Q: The target is a VRR-NUC domain-containing protein from Rhodanobacter: MDVATYRALVAGASGGGLASAVVPKPHRRGEPEYHEPVRFFPLVACLAEIHPSSAEELEDVWSTSSGGRRDRATAGKLKAAGQKRGVPDIEALIPIAGQHGLVIELKPIDSGRASKEQSARLVRLRRRGYRAELCHGGVAAGQVLCDYLRLPWPPDAVARVEAYLALQHLQRRLRRQANRRDSKCQTPISLRTASP

The starting binder is a nanobody, numbered sequentially along its chain: QVQLQESGGGLVQAGGSLRLSCAVSGSISSYSLYGWYRQAPGKQREFVASIFGPLPTDYRDSVKGRFTISRDNAKNTVYLQMNSLKPEDTAVYYCNALYLLSTSSGEVEEYWGQGTQVTVSS

A: All structures and binding effects discussed here are computed predictions, not measurements.

Q: What happens when the binder has methionine in place of Leu33 in CDR1 and leucine in place of Pro56 in CDR2?

A: Predicted affinity rises sharply, and this design becomes the running best. Leu33 touches target Leu167 and Gln171; the longer, flexible methionine also reaches Tyr164 and Gln168. Leu56 settles against target Ala45 and Tyr164, where proline has no lasting contact. Better coverage around that tyrosine may explain the gain, though the pose shifts and neither mutation can take sole credit.

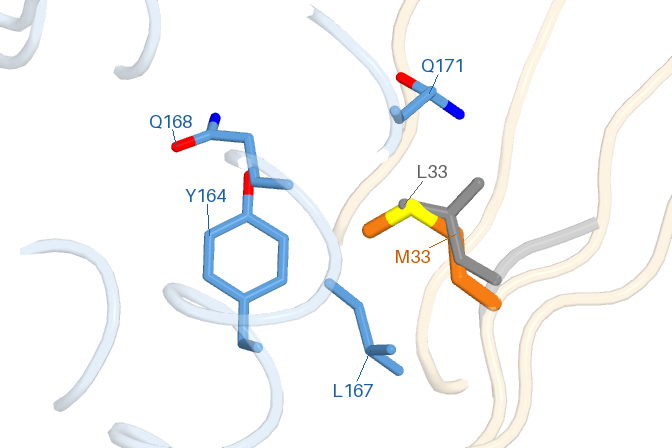
Methionine in place of Leu33 near target Tyr164, Leu167, Gln168 and Gln171, with the old side chain gray, the new one orange and target residues blue. Each close-up shows one of several predicted models, with close polar atoms joined by dashes; some don't hold up in repeat predictions, and the text doesn't count them.

Q: How about proline in place of Phe52 in CDR2, with serine in place of Gly106 in CDR3?

A: Computed binding goes down steeply. The Phe52 ring lies across target Arg160, Ala163, Tyr164 and Leu167, whereas proline reaches only Tyr164. Ser106 also lacks glycine's backbone hydrogen bond to target Val23. Either loss could contribute.

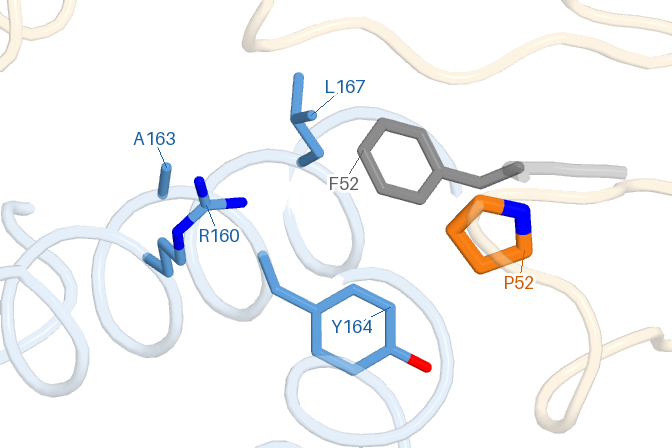
Proline in place of Phe52, with target Arg160, Ala163, Tyr164 and Leu167.

Q: And glutamine in place of Leu98 with glutamate in place of Gly106, both in CDR3?

A: The modelled interface deteriorates. Polar Gln98 still touches target Gln171 but gives up Leu170 and Leu174. Glu106 trades the bond to target Val23 for contact with Leu170 and a salt bridge to Arg173. These gains apparently fail to cover the losses, which include binder Ser50's hydrogen bond to target Gln171.

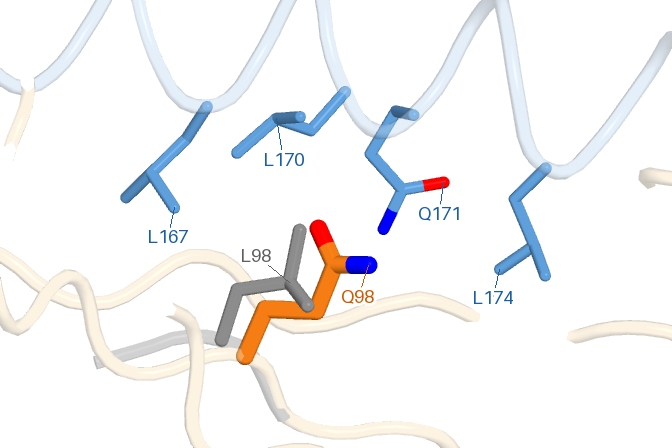
Glutamine in place of Leu98, with target Leu167, Leu170, Gln171 and Leu174.

Q: What comes of methionine in place of Ile28 in CDR1 and tyrosine in place of Thr57 in CDR2?

A: Predicted affinity is about the same, so neither mutation is kept. Neither position holds a stable contact with the target before or after, which probably explains why the swaps matter so little.

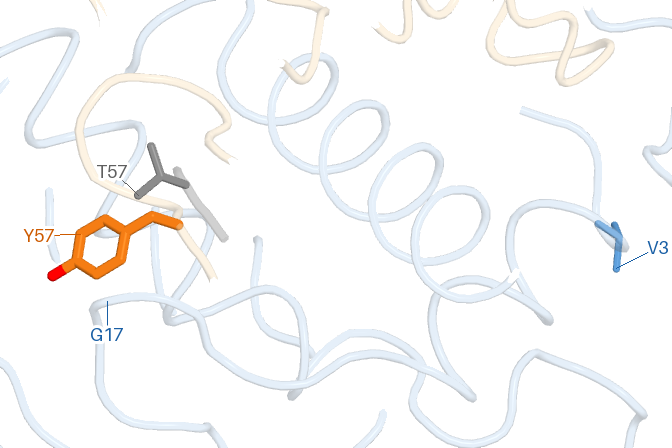
Tyrosine in place of Thr57, with target Val3 and Gly17.

Q: What about tryptophan in place of both Tyr31 in CDR1 and Glu110 in CDR3?

A: Computed binding holds level, and the running best stands. Trp31 keeps tyrosine's contacts with target Ala159, Arg160 and Ala163 and adds Asp156. Position 110 leaves target Leu174 for Leu9, Ala19, Ser20 and Ala21, forming a backbone hydrogen bond to Ala19. The contacts do not explain why this wider footprint brings no benefit.

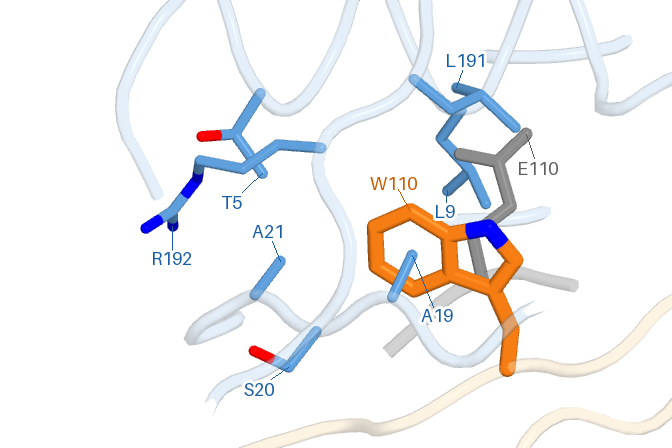
Tryptophan in place of Glu110, with target residues including Leu9, Ala19, Ser20 and Ala21.

Q: Suppose the binder has leucine in place of Tyr31 and, in CDR3, arginine in place of Tyr111?

A: Predicted affinity falls. Leu31 retains target Arg160 and Ala163 but misses Ala159, and binder Leu100 slips off target Leu167. Position 111 has no consistent partner with either side chain, so the loss of the ring at 31 is the likelier cause.

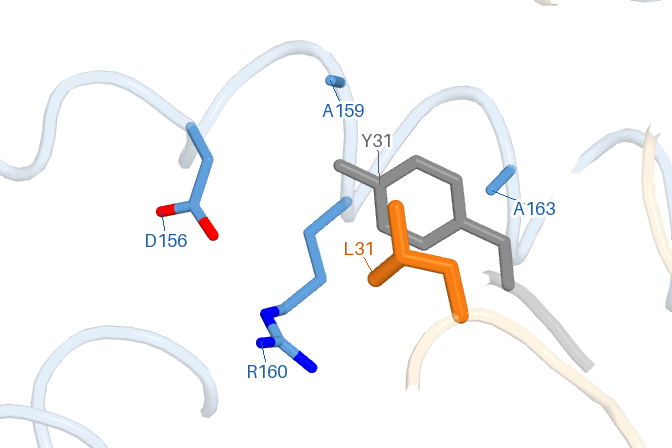
Leucine in place of Tyr31, with target Asp156, Ala159, Arg160 and Ala163.

Q: How does leucine in place of Met33 fare alongside isoleucine in place of Leu56?

A: Computed binding goes down. Returning to leucine at 33 gives up target Tyr164 and Gln168, while Ile56 preserves the contacts with target Ala45 and Tyr164. That points toward position 33, although isoleucine's different branching could matter too.

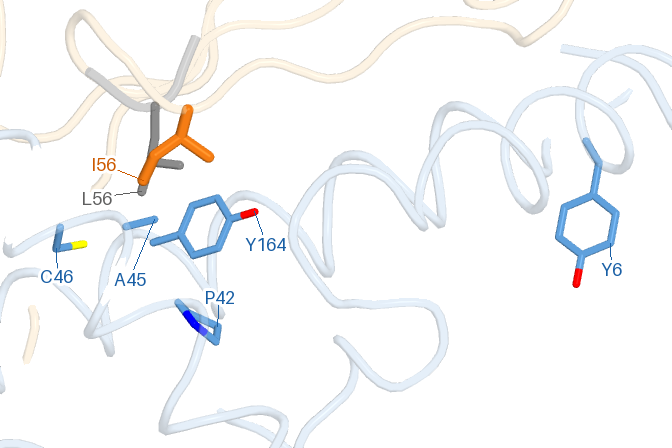
Isoleucine in place of Leu56, with target residues including Pro42, Ala45 and Tyr164.

Q: Within CDR2, what of isoleucine in place of Leu55 and leucine in place of Tyr59?

A: The modelled interface is no better or worse, and both are set aside. Position 55 slides from target Ala48 and Glu49 to Ala45 and Ala48, plausibly an even exchange along one helix. Position 59 makes no sustained contact in either form.

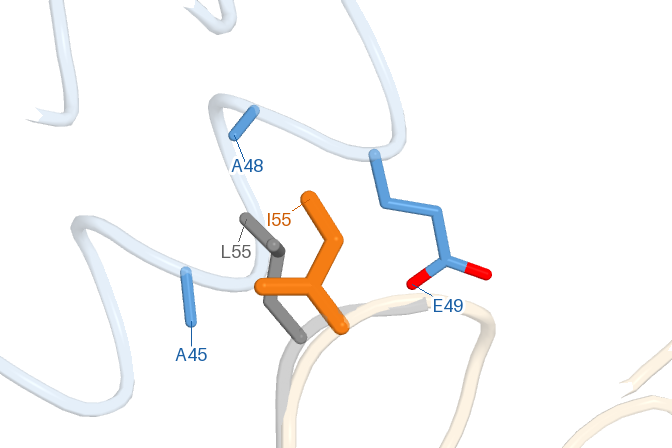
Isoleucine in place of Leu55, with target Ala45, Ala48 and Glu49.

Q: And asparagine in place of Asp58 in CDR2, with serine in place of Gly106?

A: Predicted affinity hardly moves, leaving the running best unchanged. Neutral Asn58 loses the salt bridge to target Arg175, and Ser106 loses the backbone bond to target Val23. Neither interaction seems essential. Since serine is tolerated here, proline at 52 probably accounts for the steep drop when those two are paired.

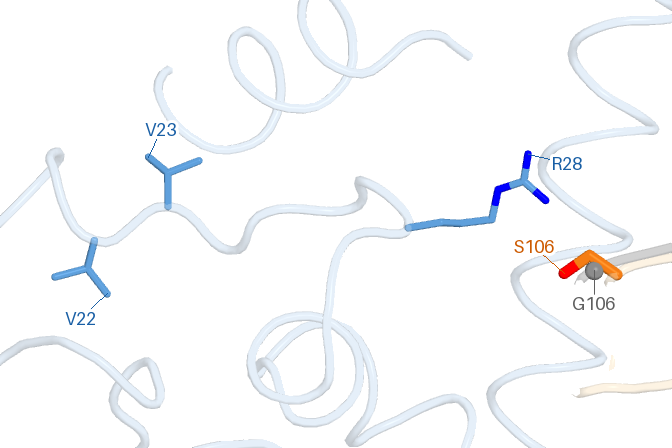
Serine in place of Gly106, with target Val22, Val23 and Arg28.

Q: What do lysine in place of Ser50 and glutamate in place of Asp58 do in CDR2?

A: Computed binding stays much the same, and neither is carried forward. Lys50 hydrogen-bonds to target Gln171 as serine does, and also rests against it. Glu58 keeps the negative charge and the salt bridge to target Arg175. The longer side chains appear to do the same jobs.

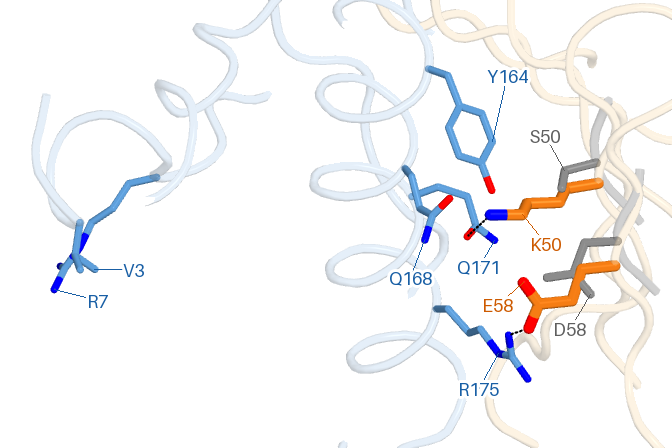
Lysine in place of Ser50 and glutamate in place of Asp58, with target residues including Gln171 and Arg175.

Q: What follows from alanine in place of Met33 and, in CDR2, isoleucine in place of Pro54?

A: There is little change in predicted affinity, so the running best remains. Of methionine's target partners, the small alanine keeps only Leu167. Ile54 still touches target Glu49 and adds a hydrogen bond to it through the backbone; unlike proline, it has a backbone NH to donate. A gain at 54 may be offsetting a loss at 33.

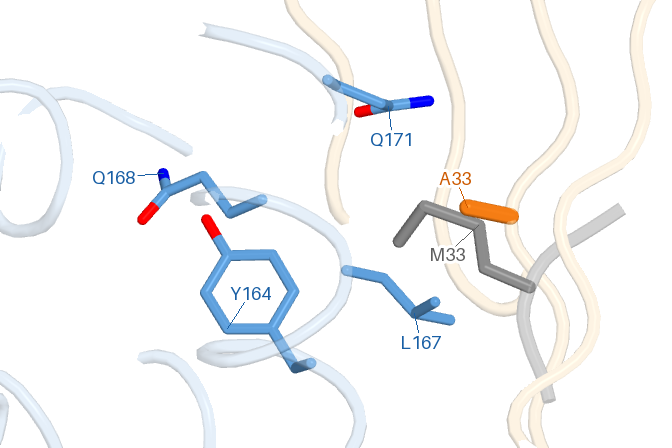
Alanine in place of Met33, with target Tyr164, Leu167, Gln168 and Gln171.

Q: How about isoleucine in place of Tyr31, with glycine in place of Ser105 in CDR3?

A: The modelled interface deteriorates. Ile31 touches target Ala163 but not Ala159 or Arg160, again suggesting that a broad ring suits this patch. Ser105 only brushes target Val22 and Val23, so glycine gives up little contact, though it could loosen the loop.

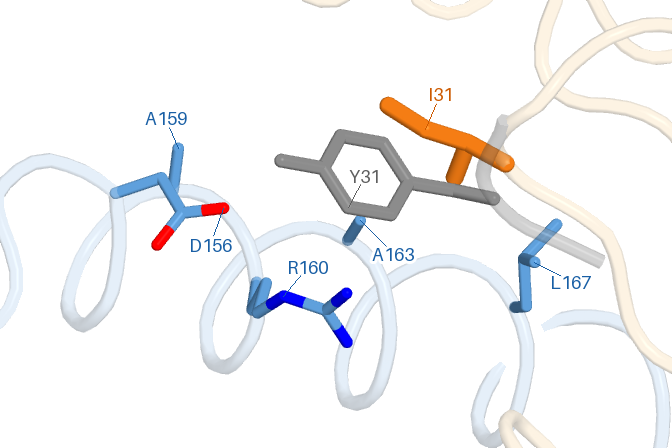
Isoleucine in place of Tyr31, with target residues including Ala159, Arg160 and Ala163.

Q: And leucine in place of both Phe52 and Gly106?

A: Predicted affinity falls. Leu52 keeps target Tyr164 and Leu167 and picks up Gln168, but loses Arg160 and Ala163. Binder Met33 also parts from target Tyr164. Leu106 merely grazes target Glu162, with no bond to Val23. Hydrophobicity alone may be insufficient at 52, though this design cannot separate the two mutations.

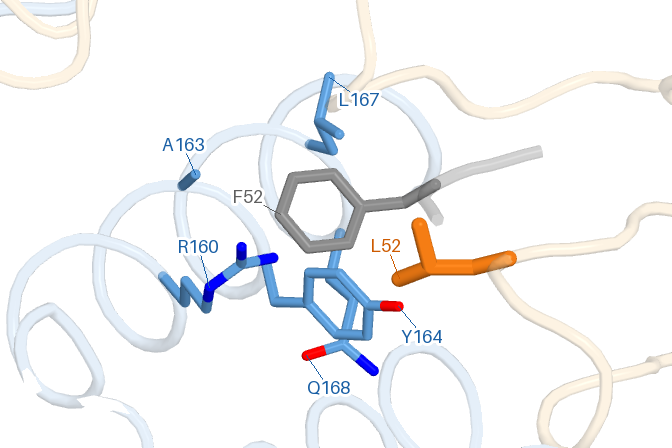
Leucine in place of Phe52, with target Arg160, Ala163, Tyr164, Leu167 and Gln168.

Q: What about arginine in place of Ser30 in CDR1 and leucine in place of Thr103 in CDR3?

A: Computed binding goes up, and both mutations join Met33 and Leu56 in the running best. Arg30 forms a salt bridge with target Asp156, where serine has no regular partner. Thr103 only skims target Lys25, but in the shifted pose Leu103 lies against target Ala159, Glu162 and Ala163. Those small alanines plausibly leave room for a nonpolar side chain. Either mutation, or both, could be responsible.

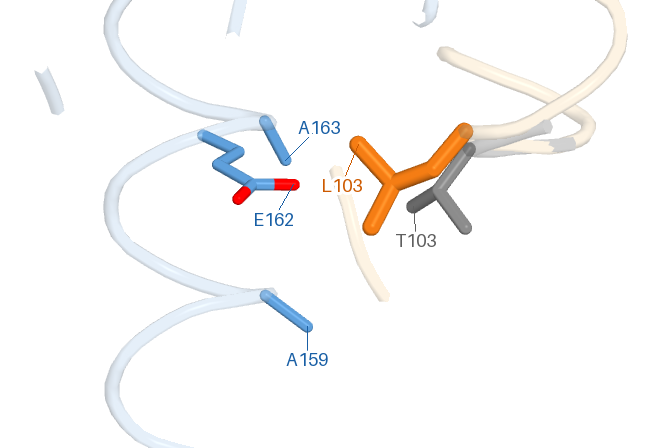
Leucine in place of Thr103 near target Ala159, Glu162 and Ala163, with the old binder overlaid on the new pose.

Q: What happens with serine in place of Tyr31 and glycine in place of Leu55?

A: The modelled interface deteriorates badly. Tyr31's packing against target Arg160 and Ala163 gives way to faint contact with Ala163 and Leu167. Gly55 loses target Ala45 and scarcely reaches Glu49. Binder Met33 and Leu56 also lose target Gln168 and Pro42, respectively. Shrinking both side chains probably removes support from two loops at once.

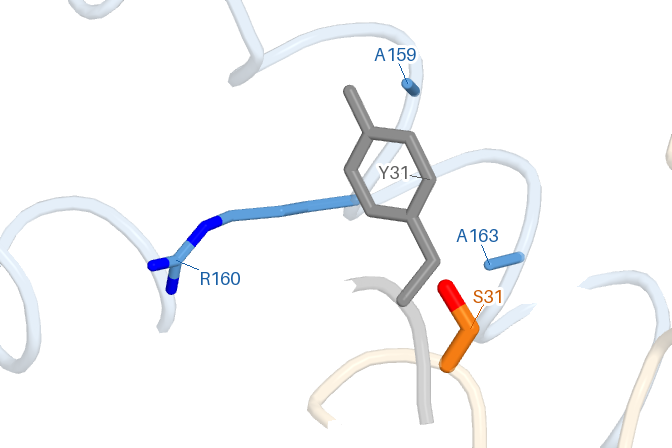
Serine in place of Tyr31, with target Ala159, Arg160 and Ala163.

Q: And asparagine in place of Met33, with histidine in place of Leu103?

A: Predicted affinity falls a long way. Asn33 keeps target Leu167 but loses Tyr164, Gln168 and Gln171, while His103 loses target Ala163. More polar side chains seem to pack less well here. The altered pose also puts binder Arg30 near target Arg160, where the positive charges may repel.

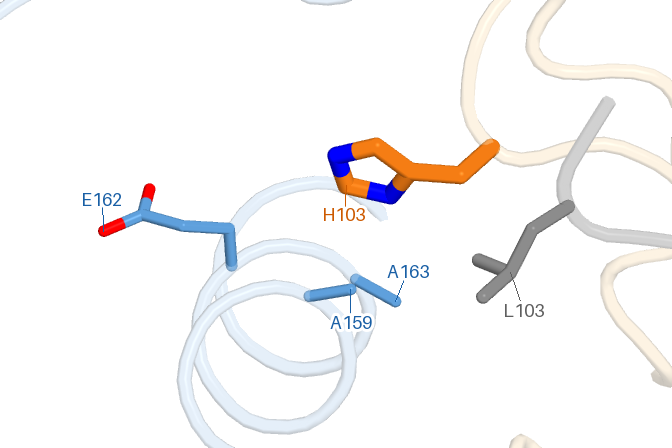
Histidine in place of Leu103, with target Ala159, Glu162 and Ala163.

Q: How does the design fare with serine in place of Arg30 and isoleucine in place of Met33?

A: Computed binding goes down. Ser30 gives up the salt bridge to target Asp156 and only brushes Arg160. Ile33, shorter than methionine and branched near the backbone, reaches just target Leu167. Binder Phe52 and Val108 also lose target Arg160 and Leu167, respectively, so the cost may be spread across several sites.

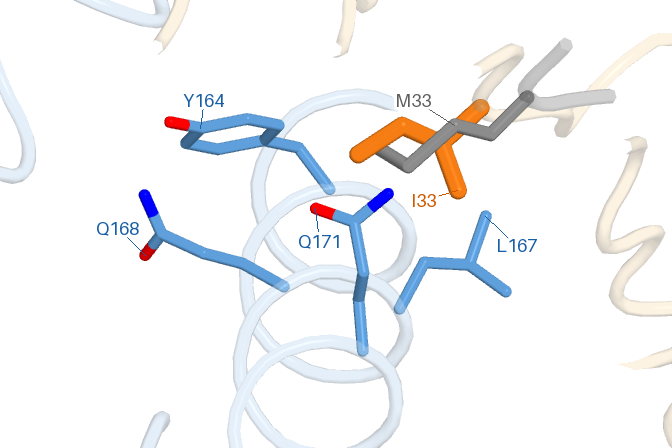
Isoleucine in place of Met33, with target Tyr164, Leu167, Gln168 and Gln171.

Q: What of arginine in place of Pro54 and leucine in place of Gly106?

A: The modelled interface improves, making this the running best. Like isoleucine before it, Arg54 keeps the contact with target Glu49 and adds a backbone hydrogen bond. Gly106 has no firm partner by this stage, whereas Leu106 rests on target Leu191 and pairs with its backbone. Binder Leu55 also gains target Ala48 and Glu49, and binder Glu110 gains target Ile189. Leu106 finds no such seat in the earlier design with Leu52, so any benefit from it probably depends on the pose.

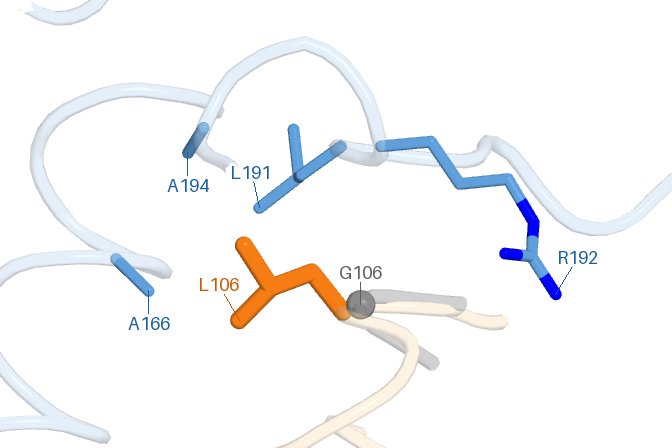
Leucine in place of Gly106 near target Ala166, Leu191, Arg192 and Ala194, with the old binder overlaid on the new pose.

Q: Which design is best overall?

A: The one carrying Arg30, Met33, Arg54, Leu56, Leu103 and Leu106. Its predicted affinity is far above that of the start, and its interface is modelled with confidence. Its sequence is: QVQLQESGGGLVQAGGSLRLSCAVSGSISRYSMYGWYRQAPGKQREFVASIFGRLLTDYRDSVKGRFTISRDNAKNTVYLQMNSLKPEDTAVYYCNALYLLSLSSLEVEEYWGQGTQVTVSS

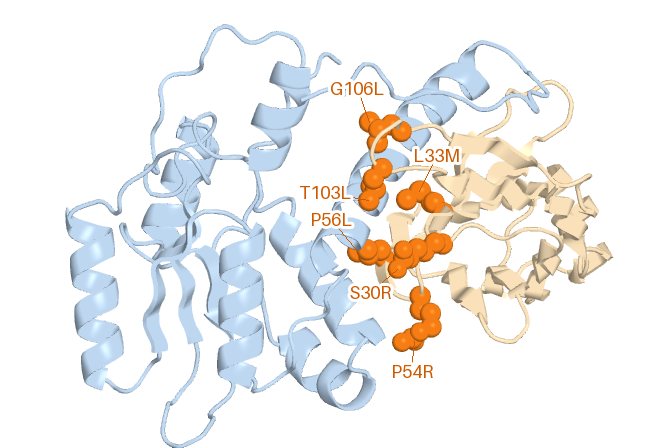
The whole final complex, with the target pale blue, the binder pale orange and side chains that differ from the start as orange spheres.

Q: What does this target want from a binder?

A: The predictions favor broad, mostly nonpolar coverage of the target helix running through Ala159, Ala163, Tyr164, Leu167 and Gln171. Because the mutations come in pairs, individual preferences are inferences. On the binder, they point to an aromatic ring at 31, phenylalanine at 52, the long reach of methionine at 33, and leucines at 98 and 103.

Against the target helix bearing Ala45 and Glu49, they favor aliphatic side chains at binder positions 55 and 56, and perhaps a residue at 54 whose backbone can donate a hydrogen bond. In the best model, binder Leu106 and Val108 also pair with the target backbone at Leu191 and Ile189.

Salt bridges look less decisive: the one from binder Asp58 can go with little predicted effect, and the one from binder Arg30 is not among the final design's main contacts. The predictions argue most against giving up the rings at 31 and 52, stripping the side chain from 55, or putting polar residues at 33, 98 and 103.